# Nanobody mutants against an Oenococcus oeni aminoacyltransferase

The target is an aminoacyltransferase from Oenococcus oeni, possibly a single domain of the full protein. Its binding site spans helices, strands and loops, with charged side chains lying beside a partly hydrophobic patch. The binder is a 113-residue nanobody, numbered sequentially rather than by an antibody scheme. All structures and binding effects here are computed, not measured, and may be mistaken.

Target sequence: NKDVELVNLNEDEYNRFEQKNPKGSFYQSVLQKKYYEDSHQDSYLLGVKEKNEVLLTALMRKIKSHTGDVYEIVGGPLVDFENNNQIIAFFLKELHKYLKKKHAYYLRIVPNEKTQRVEN

Starting nanobody: EVQLVESGGGVVQPGGSLRLSCVASRININRHAMAWYRQTPGNQRDWLATITQSDLTFYADSVKGRFTVSRDNAKNTVYLQMNSLRPEDTALYYCRDNKYGYWGQGTLVTVSS

Structure prediction before any mutation:
Amino acid sequence: NKDVELVNLNEDEYNRFEQKNPKGSFYQSVLQKKYYEDSHQDSYLLGVKEKNEVLLTALMRKIKSHTGDVYEIVGGPLVDFENNNQIIAFFLKELHKYLKKKHAYYLRIVPNEKTQRVEN
Amino acid sequence: EVQLVESGGGVVQPGGSLRLSCVASRININRHAMAWYRQTPGNQRDWLATITQSDLTFYADSVKGRFTVSRDNAKNTVYLQMNSLRPEDTALYYCRDNKYGYWGQGTLVTVSS
């Protein structure tokens, strides 16, 4: 569906979603992206948009290794509501396509489960 | 300066139904996802339902099958149809926009016998 797409977000778009998201995570913040930059690690501000509206964000870093590039999302992706498997599934499907083009070795995701109602 | 005004709350018996409305101004709801939340005293607001621009809907487990979110873009209004109400649904109900994250003032629903 061309109305839904995985995109790179600029910092302003990313930050607006993050600041209003009650499920926020420090590991998904713009400050964390600055830390990656200061540590000379490539990082990406990703989003899923529906009709140009951000529904999901993810800060992903690239970790270079001798075996290949590893990509990691810690405390994300973020959607500001639950039972969002459809959106997450779309994100993962499109992200896999994107990372395959980059010859990624693997992707590691440590989701953020810190919510008002769910602690795991 | 988005304004969201909820209405339609009231007192109903268990098993009853209510339809809540959220009229938005200074935001065009056909361009944004909209959501409903509720809050009981001493607790944080709980998410209940979201409707996207393409009318895709998502529901919390506690209300799935009983509540339905919908919208009328011509009236710039979002609805929450609540069926099979239970005493634990007693709460202040809010709508929220996805663009800015503003809240309405809330409308009170009391379910008691």

In the starting complex, nanobody Trp47, Thr50 and Phe58 gather around target Phe81, while Tyr59 and Asp61 hydrogen-bond to target Asn83. Nanobody Thr52, Gln53 and Ser54 bond to target Glu50, and Ala33, Gln53 and Asn98 to target Glu53. This design is the first lead, and each mutant is built on and compared with the current lead.

## CDR2 and the CDR3 rim

L56R replaces a CDR2 leucine that only grazes target Gln86. Computed binding goes down sharply. The model cannot place the mutant reliably, and the leucine's marginal contact does not explain why. The starting design remains the lead.

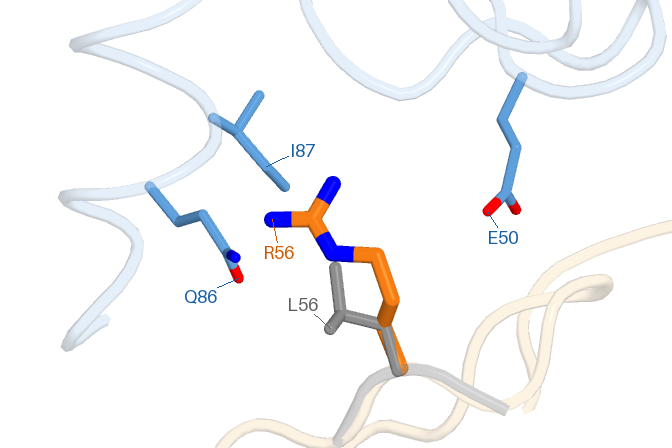
L56R is overlaid on the lead's pose near target Glu50, Gln86 and Ile87, with the old side chain gray, the new one orange and target residues blue. In every panel, a dashed line is a polar contact in that particular model; the description keeps to bonds found in a majority of the models.

K99H changes a CDR3 lysine in faint contact with target Lys20 and Glu53. By the model, this mutant is far less likely to bind. It has no dependable pose, so the cause is unclear.

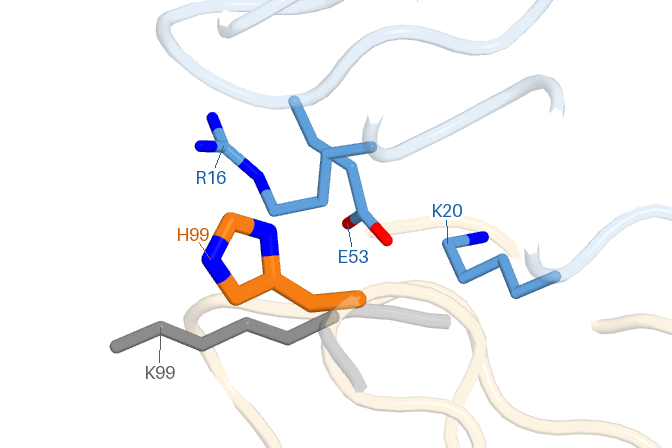
K99H is shown with target Arg16, Lys20 and Glu53.

T50L alters the CDR2 threonine that rests against target Phe81. The mutation is computed to be highly unfavorable, and no clear binding mode emerges. Leucine ordinarily suits an aromatic neighbor, but this spot may lack room for it.

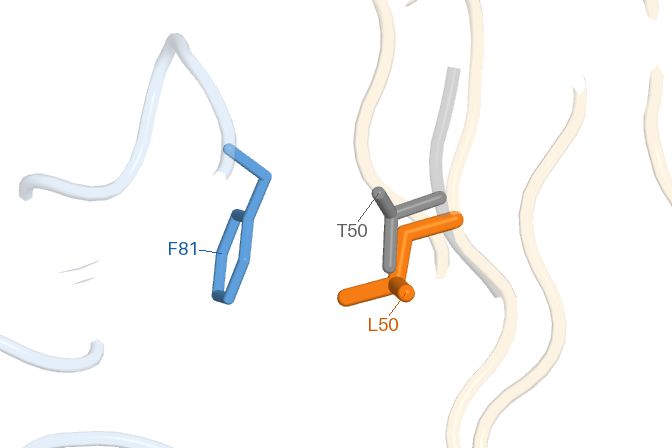
T50L is shown beside target Phe81.

Q53P removes a CDR2 glutamine that hydrogen-bonds to target Glu50 and Glu53 and lies against Lys51. Predicted binding is stronger, and the mutant becomes the current lead. Proline gives up those bonds and sits against target Lys51 and Glu53; its ring may hold the loop in a shape that fits. Nanobody Arg96 and Lys99 also come near like charges, target Lys20 and Arg16 respectively.

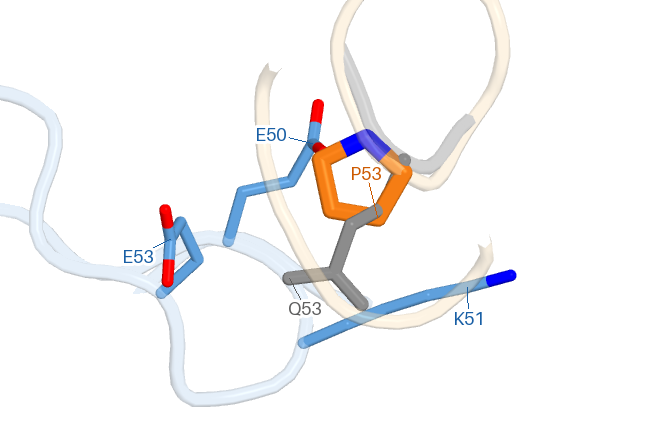
Q53P is shown with target Glu50, Lys51 and Glu53.

Y100D puts an acid in place of a CDR3 tyrosine that just brushes target Lys20. The mutant is predicted to bind much more weakly. Its position on the target is uncertain, and the contacts offer no explanation.

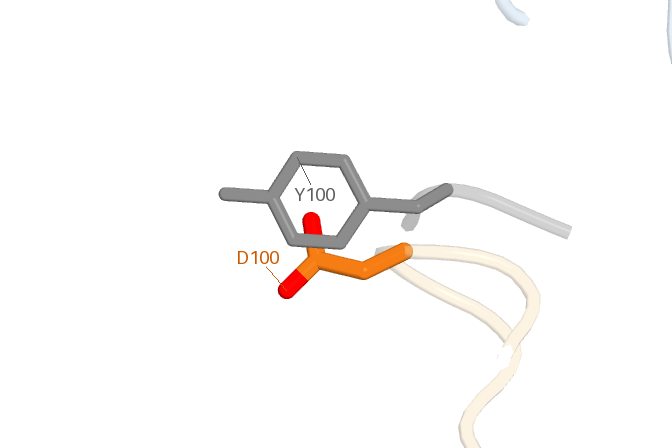
Y100D is shown with no target residue close enough to draw.

P53S exchanges the CDR2 proline, which leans on target Lys51 and Glu53. Computed binding goes down steeply, leaving no trustworthy pose. Serine probably supplies neither the rigidity of proline nor the reach of the original glutamine.

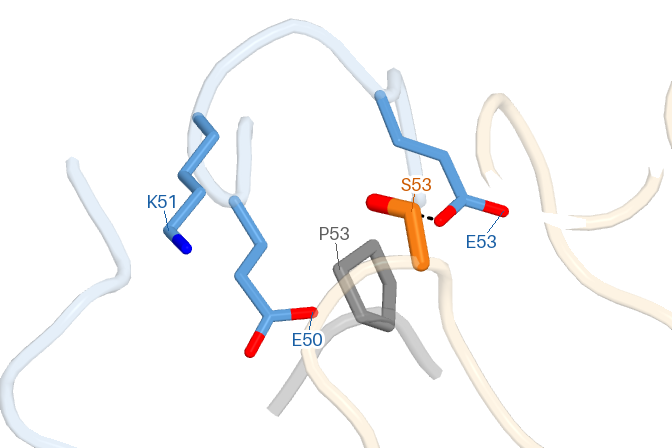
P53S is shown with target Glu50, Lys51 and Glu53.

T50N returns to the threonine next to target Phe81. Predicted binding is far weaker, and the complex is poorly defined. Both a polar and a nonpolar replacement have now fared badly, suggesting that threonine's compact, branched shape matters more than polarity.

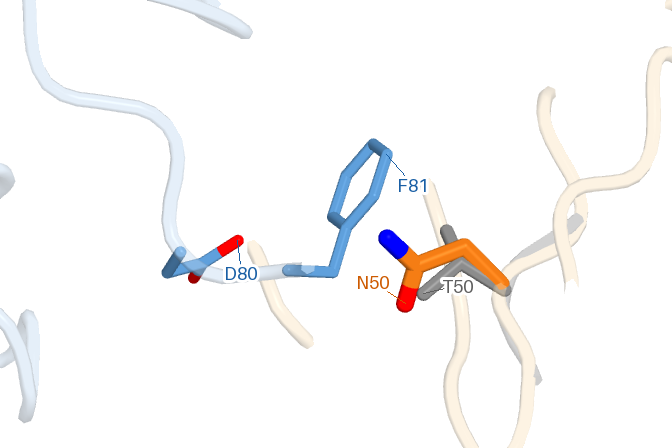
T50N is overlaid on the lead's pose beside target Asp80 and Phe81.

## CDR3 beside target Arg16 and Lys20

G101S adds a side chain to a CDR3 glycine at the fringe of target Lys20. The model finds this mutant much less likely to bind and gives it no secure placement. The loop may need a backbone conformation that glycine adopts more easily than serine.

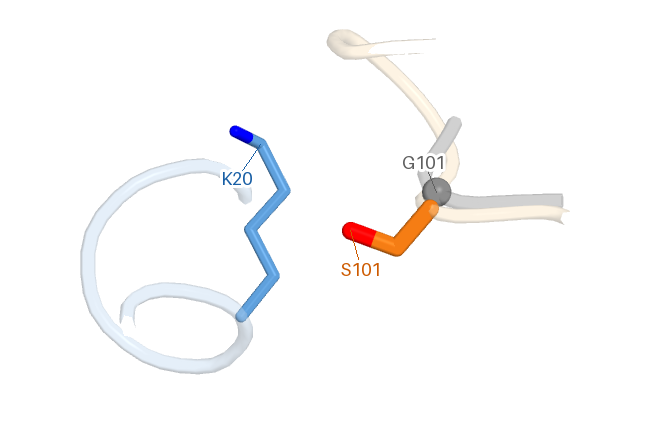
G101S is shown near target Lys20.

N98S shortens a CDR3 asparagine that, in the starting complex, hydrogen-bonds to target Lys20, Glu53 and the backbone of Val54. The mutation is computed to be unfavorable. Serine makes only glancing contact with target Glu53 and Asp80, and nanobody His32 and Ser54 lose their bonds to target Glu53 and Glu50 respectively. Nanobody Ala33 and Lys99 settle against target Glu53, and Lys99 moves away from Arg16, but this apparently cannot offset the lost bonds. The Q53P design stays the lead.

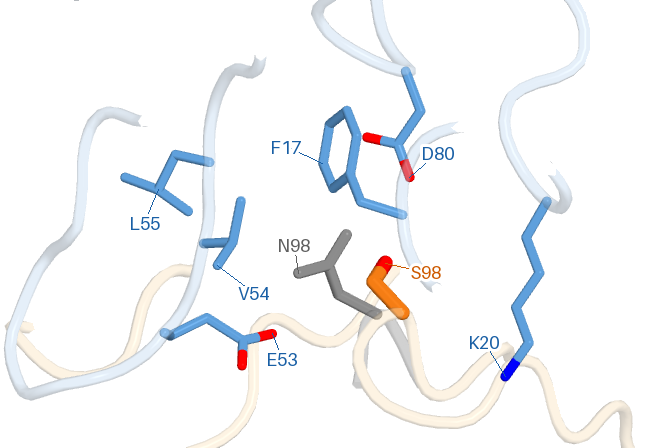
N98S is shown with target Phe17, Lys20, Glu53, Val54, Leu55 and Asp80.

K99H/Y100D changes both the lysine near target Arg16 and the tyrosine skimming target Lys20. Computed binding goes up, and both mutations are carried forward. His99 hydrogen-bonds to and lies against target Glu53, while Asp100 forms a salt bridge with target Arg16. Nanobody Ala33 gains contact with target Glu53, and Arg96 no longer crowds target Lys20, although nanobody His32 loses its bond to target Glu53 and Asn98 its backbone bond to Lys20.

A less positive CDR3 plausibly suits this basic stretch of the target. Yet each mutation was strongly unfavorable alone in the predictions, so the gain belongs to the pair. K99H alone was tested only before Q53P, which may also matter.

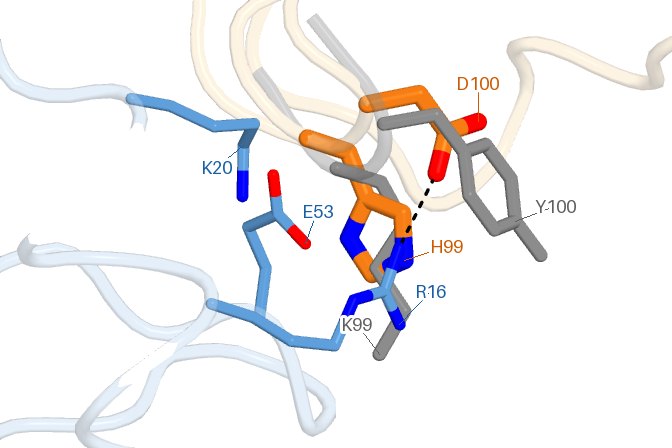
K99H/Y100D is shown with target Arg16, Lys20 and Glu53.

## CDR1 and CDR2 around target Glu53

R31S/P53R replaces a CDR1 arginine that scarcely reaches target Glu53, together with the proline against target Lys51 and Glu53. Predicted binding is much weaker, with no well-defined complex. Losing the proline is a plausible cause, and an arginine there might repel target Lys51, but the two mutations cannot be separated.

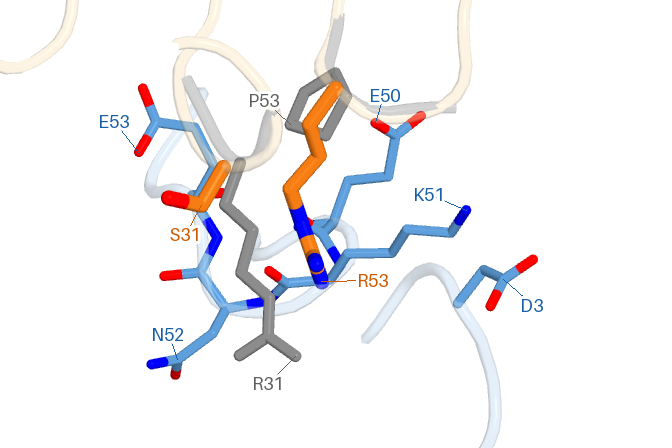
R31S/P53R is overlaid on the lead's pose with target Asp3, Glu50, Lys51, Asn52 and Glu53.

H32S/A33D changes two CDR1 residues: the histidine now lightly touches target Glu53, while the alanine sits against it and bonds to it through the backbone. The pair is computed to be very unfavorable, and the model cannot settle on a pose. Asp33 would put a larger, negative side chain beside a glutamate, though H32S may contribute as well.

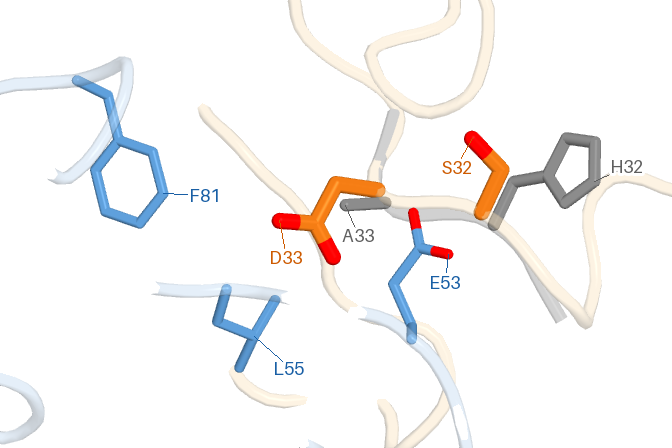
H32S/A33D is overlaid on the lead's pose with target Glu53, Leu55 and Phe81.

P53S is tested again, now with the altered CDR3, and again removes the proline's contact with target Lys51 and Glu53. By the model, the mutant is far less likely to bind. It lacks a reliable pose on this background too, supporting a role for the proline's shape.

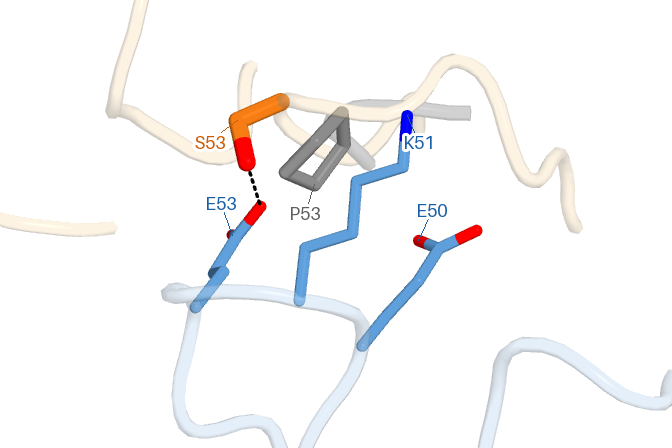
P53S is shown in this background with target Glu50, Lys51 and Glu53.

A33W swaps the alanine tucked against target Glu53 for tryptophan. Computed binding goes down by a wide margin, and no convincing arrangement is found. A bulky ring probably cannot fit where the nanobody backbone approaches the target so closely.

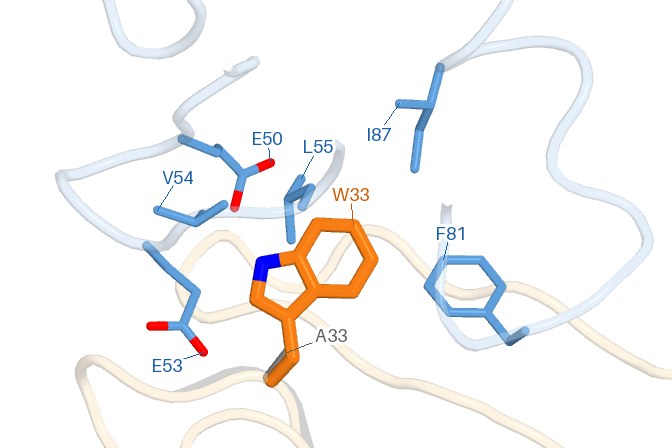
A33W is overlaid on the lead's pose with target Glu50, Glu53, Val54, Leu55, Phe81 and Ile87.

## The loops near target Glu50

L56R is now made on the Q53P/K99H/Y100D lead, where the leucine rests against target Gln86. The mutant is predicted to bind more tightly and becomes the current lead. Arg56 forms salt bridges with target Asp3 and Glu50, and nanobody Ser54 gains a hydrogen bond to target Asp3. A long, positive side chain suits this acidic pair. Since the same mutation fared very poorly in the starting design, the intervening changes may position CDR2 so that the arginine can reach both acids.

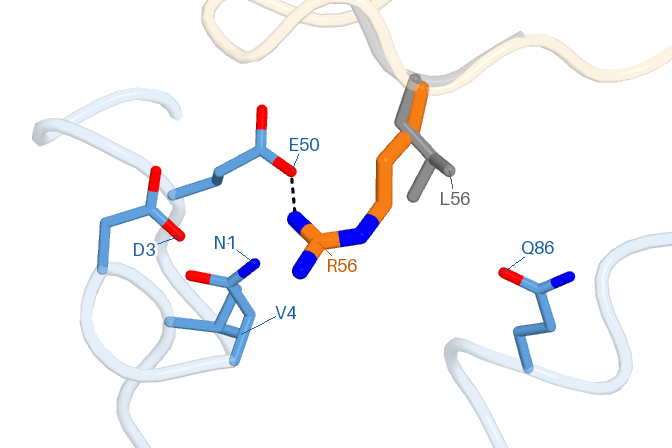
L56R is shown with target Asn1, Asp3, Val4, Glu50 and Gln86.

A33L/S54R enlarges both the alanine against target Glu53 and the serine that hydrogen-bonds to target Asp3 and Glu50. Predicted binding is far weaker, and the pose cannot be trusted. Leucine may crowd position 33, as the other larger residues seem to, or arginine may disrupt the serine's close bonds despite its complementary charge. Neither is tested alone.

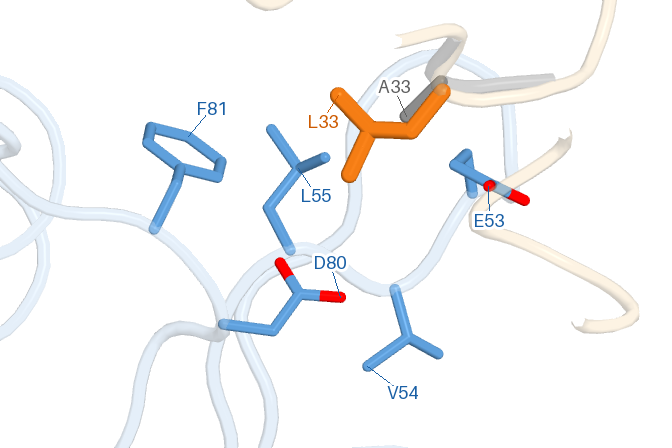
A33L is overlaid on the lead's pose with target Glu53, Val54, Leu55, Asp80 and Phe81.

## The whole interface

The best design is Q53P/L56R/K99H/Y100D. By the model it is far more likely to bind than the starting nanobody, and its interface is predicted with confidence.

Final nanobody: EVQLVESGGGVVQPGGSLRLSCVASRININRHAMAWYRQTPGNQRDWLATITPSDRTFYADSVKGRFTVSRDNAKNTVYLQMNSLRPEDTALYYCRDNHDGYWGQGTLVTVSS

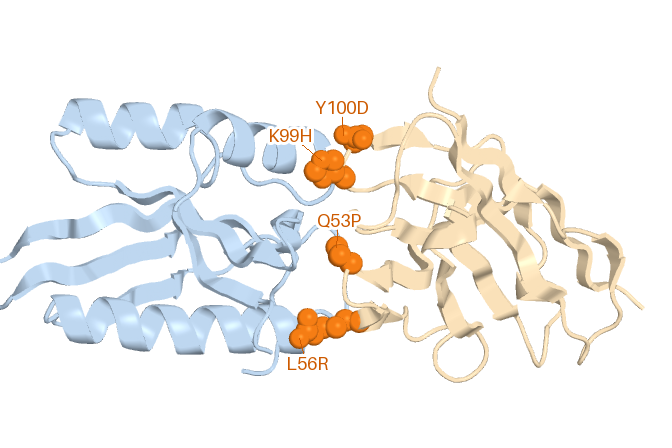
The final complex shows the target in pale blue and the nanobody in pale orange, with side chains that differ from the start as orange spheres.

The predictions favor a snug fit around target Phe81, provided by nanobody Trp47, Thr50 and Phe58, with Tyr59 and Asp61 bonding to nearby target Asn83. Of these, only Thr50 is varied, and threonine is preferred to both leucine and asparagine. Around target Glu53, the model favors a small alanine at nanobody position 33, a rigid proline at 53 and a hydrogen-bonding histidine at 99.

The charged edges call for complementary partners. Nanobody Arg56 meets target Asp3 and Glu50, supported by the short hydroxyl side chains of Thr52 and Ser54, while nanobody Asp100 meets target Arg16. These gains depend on context: Asp100 is favored only together with His99, and Arg56 only once the other three mutations are present.

The predictions argue against bulk or negative charge at nanobody position 33, against exchanging Pro53 for serine, and against serine in place of Asn98 or Gly101. They also caution against treating lightly contacting residues as free to change, or assuming that a mutation behaves alike on every background.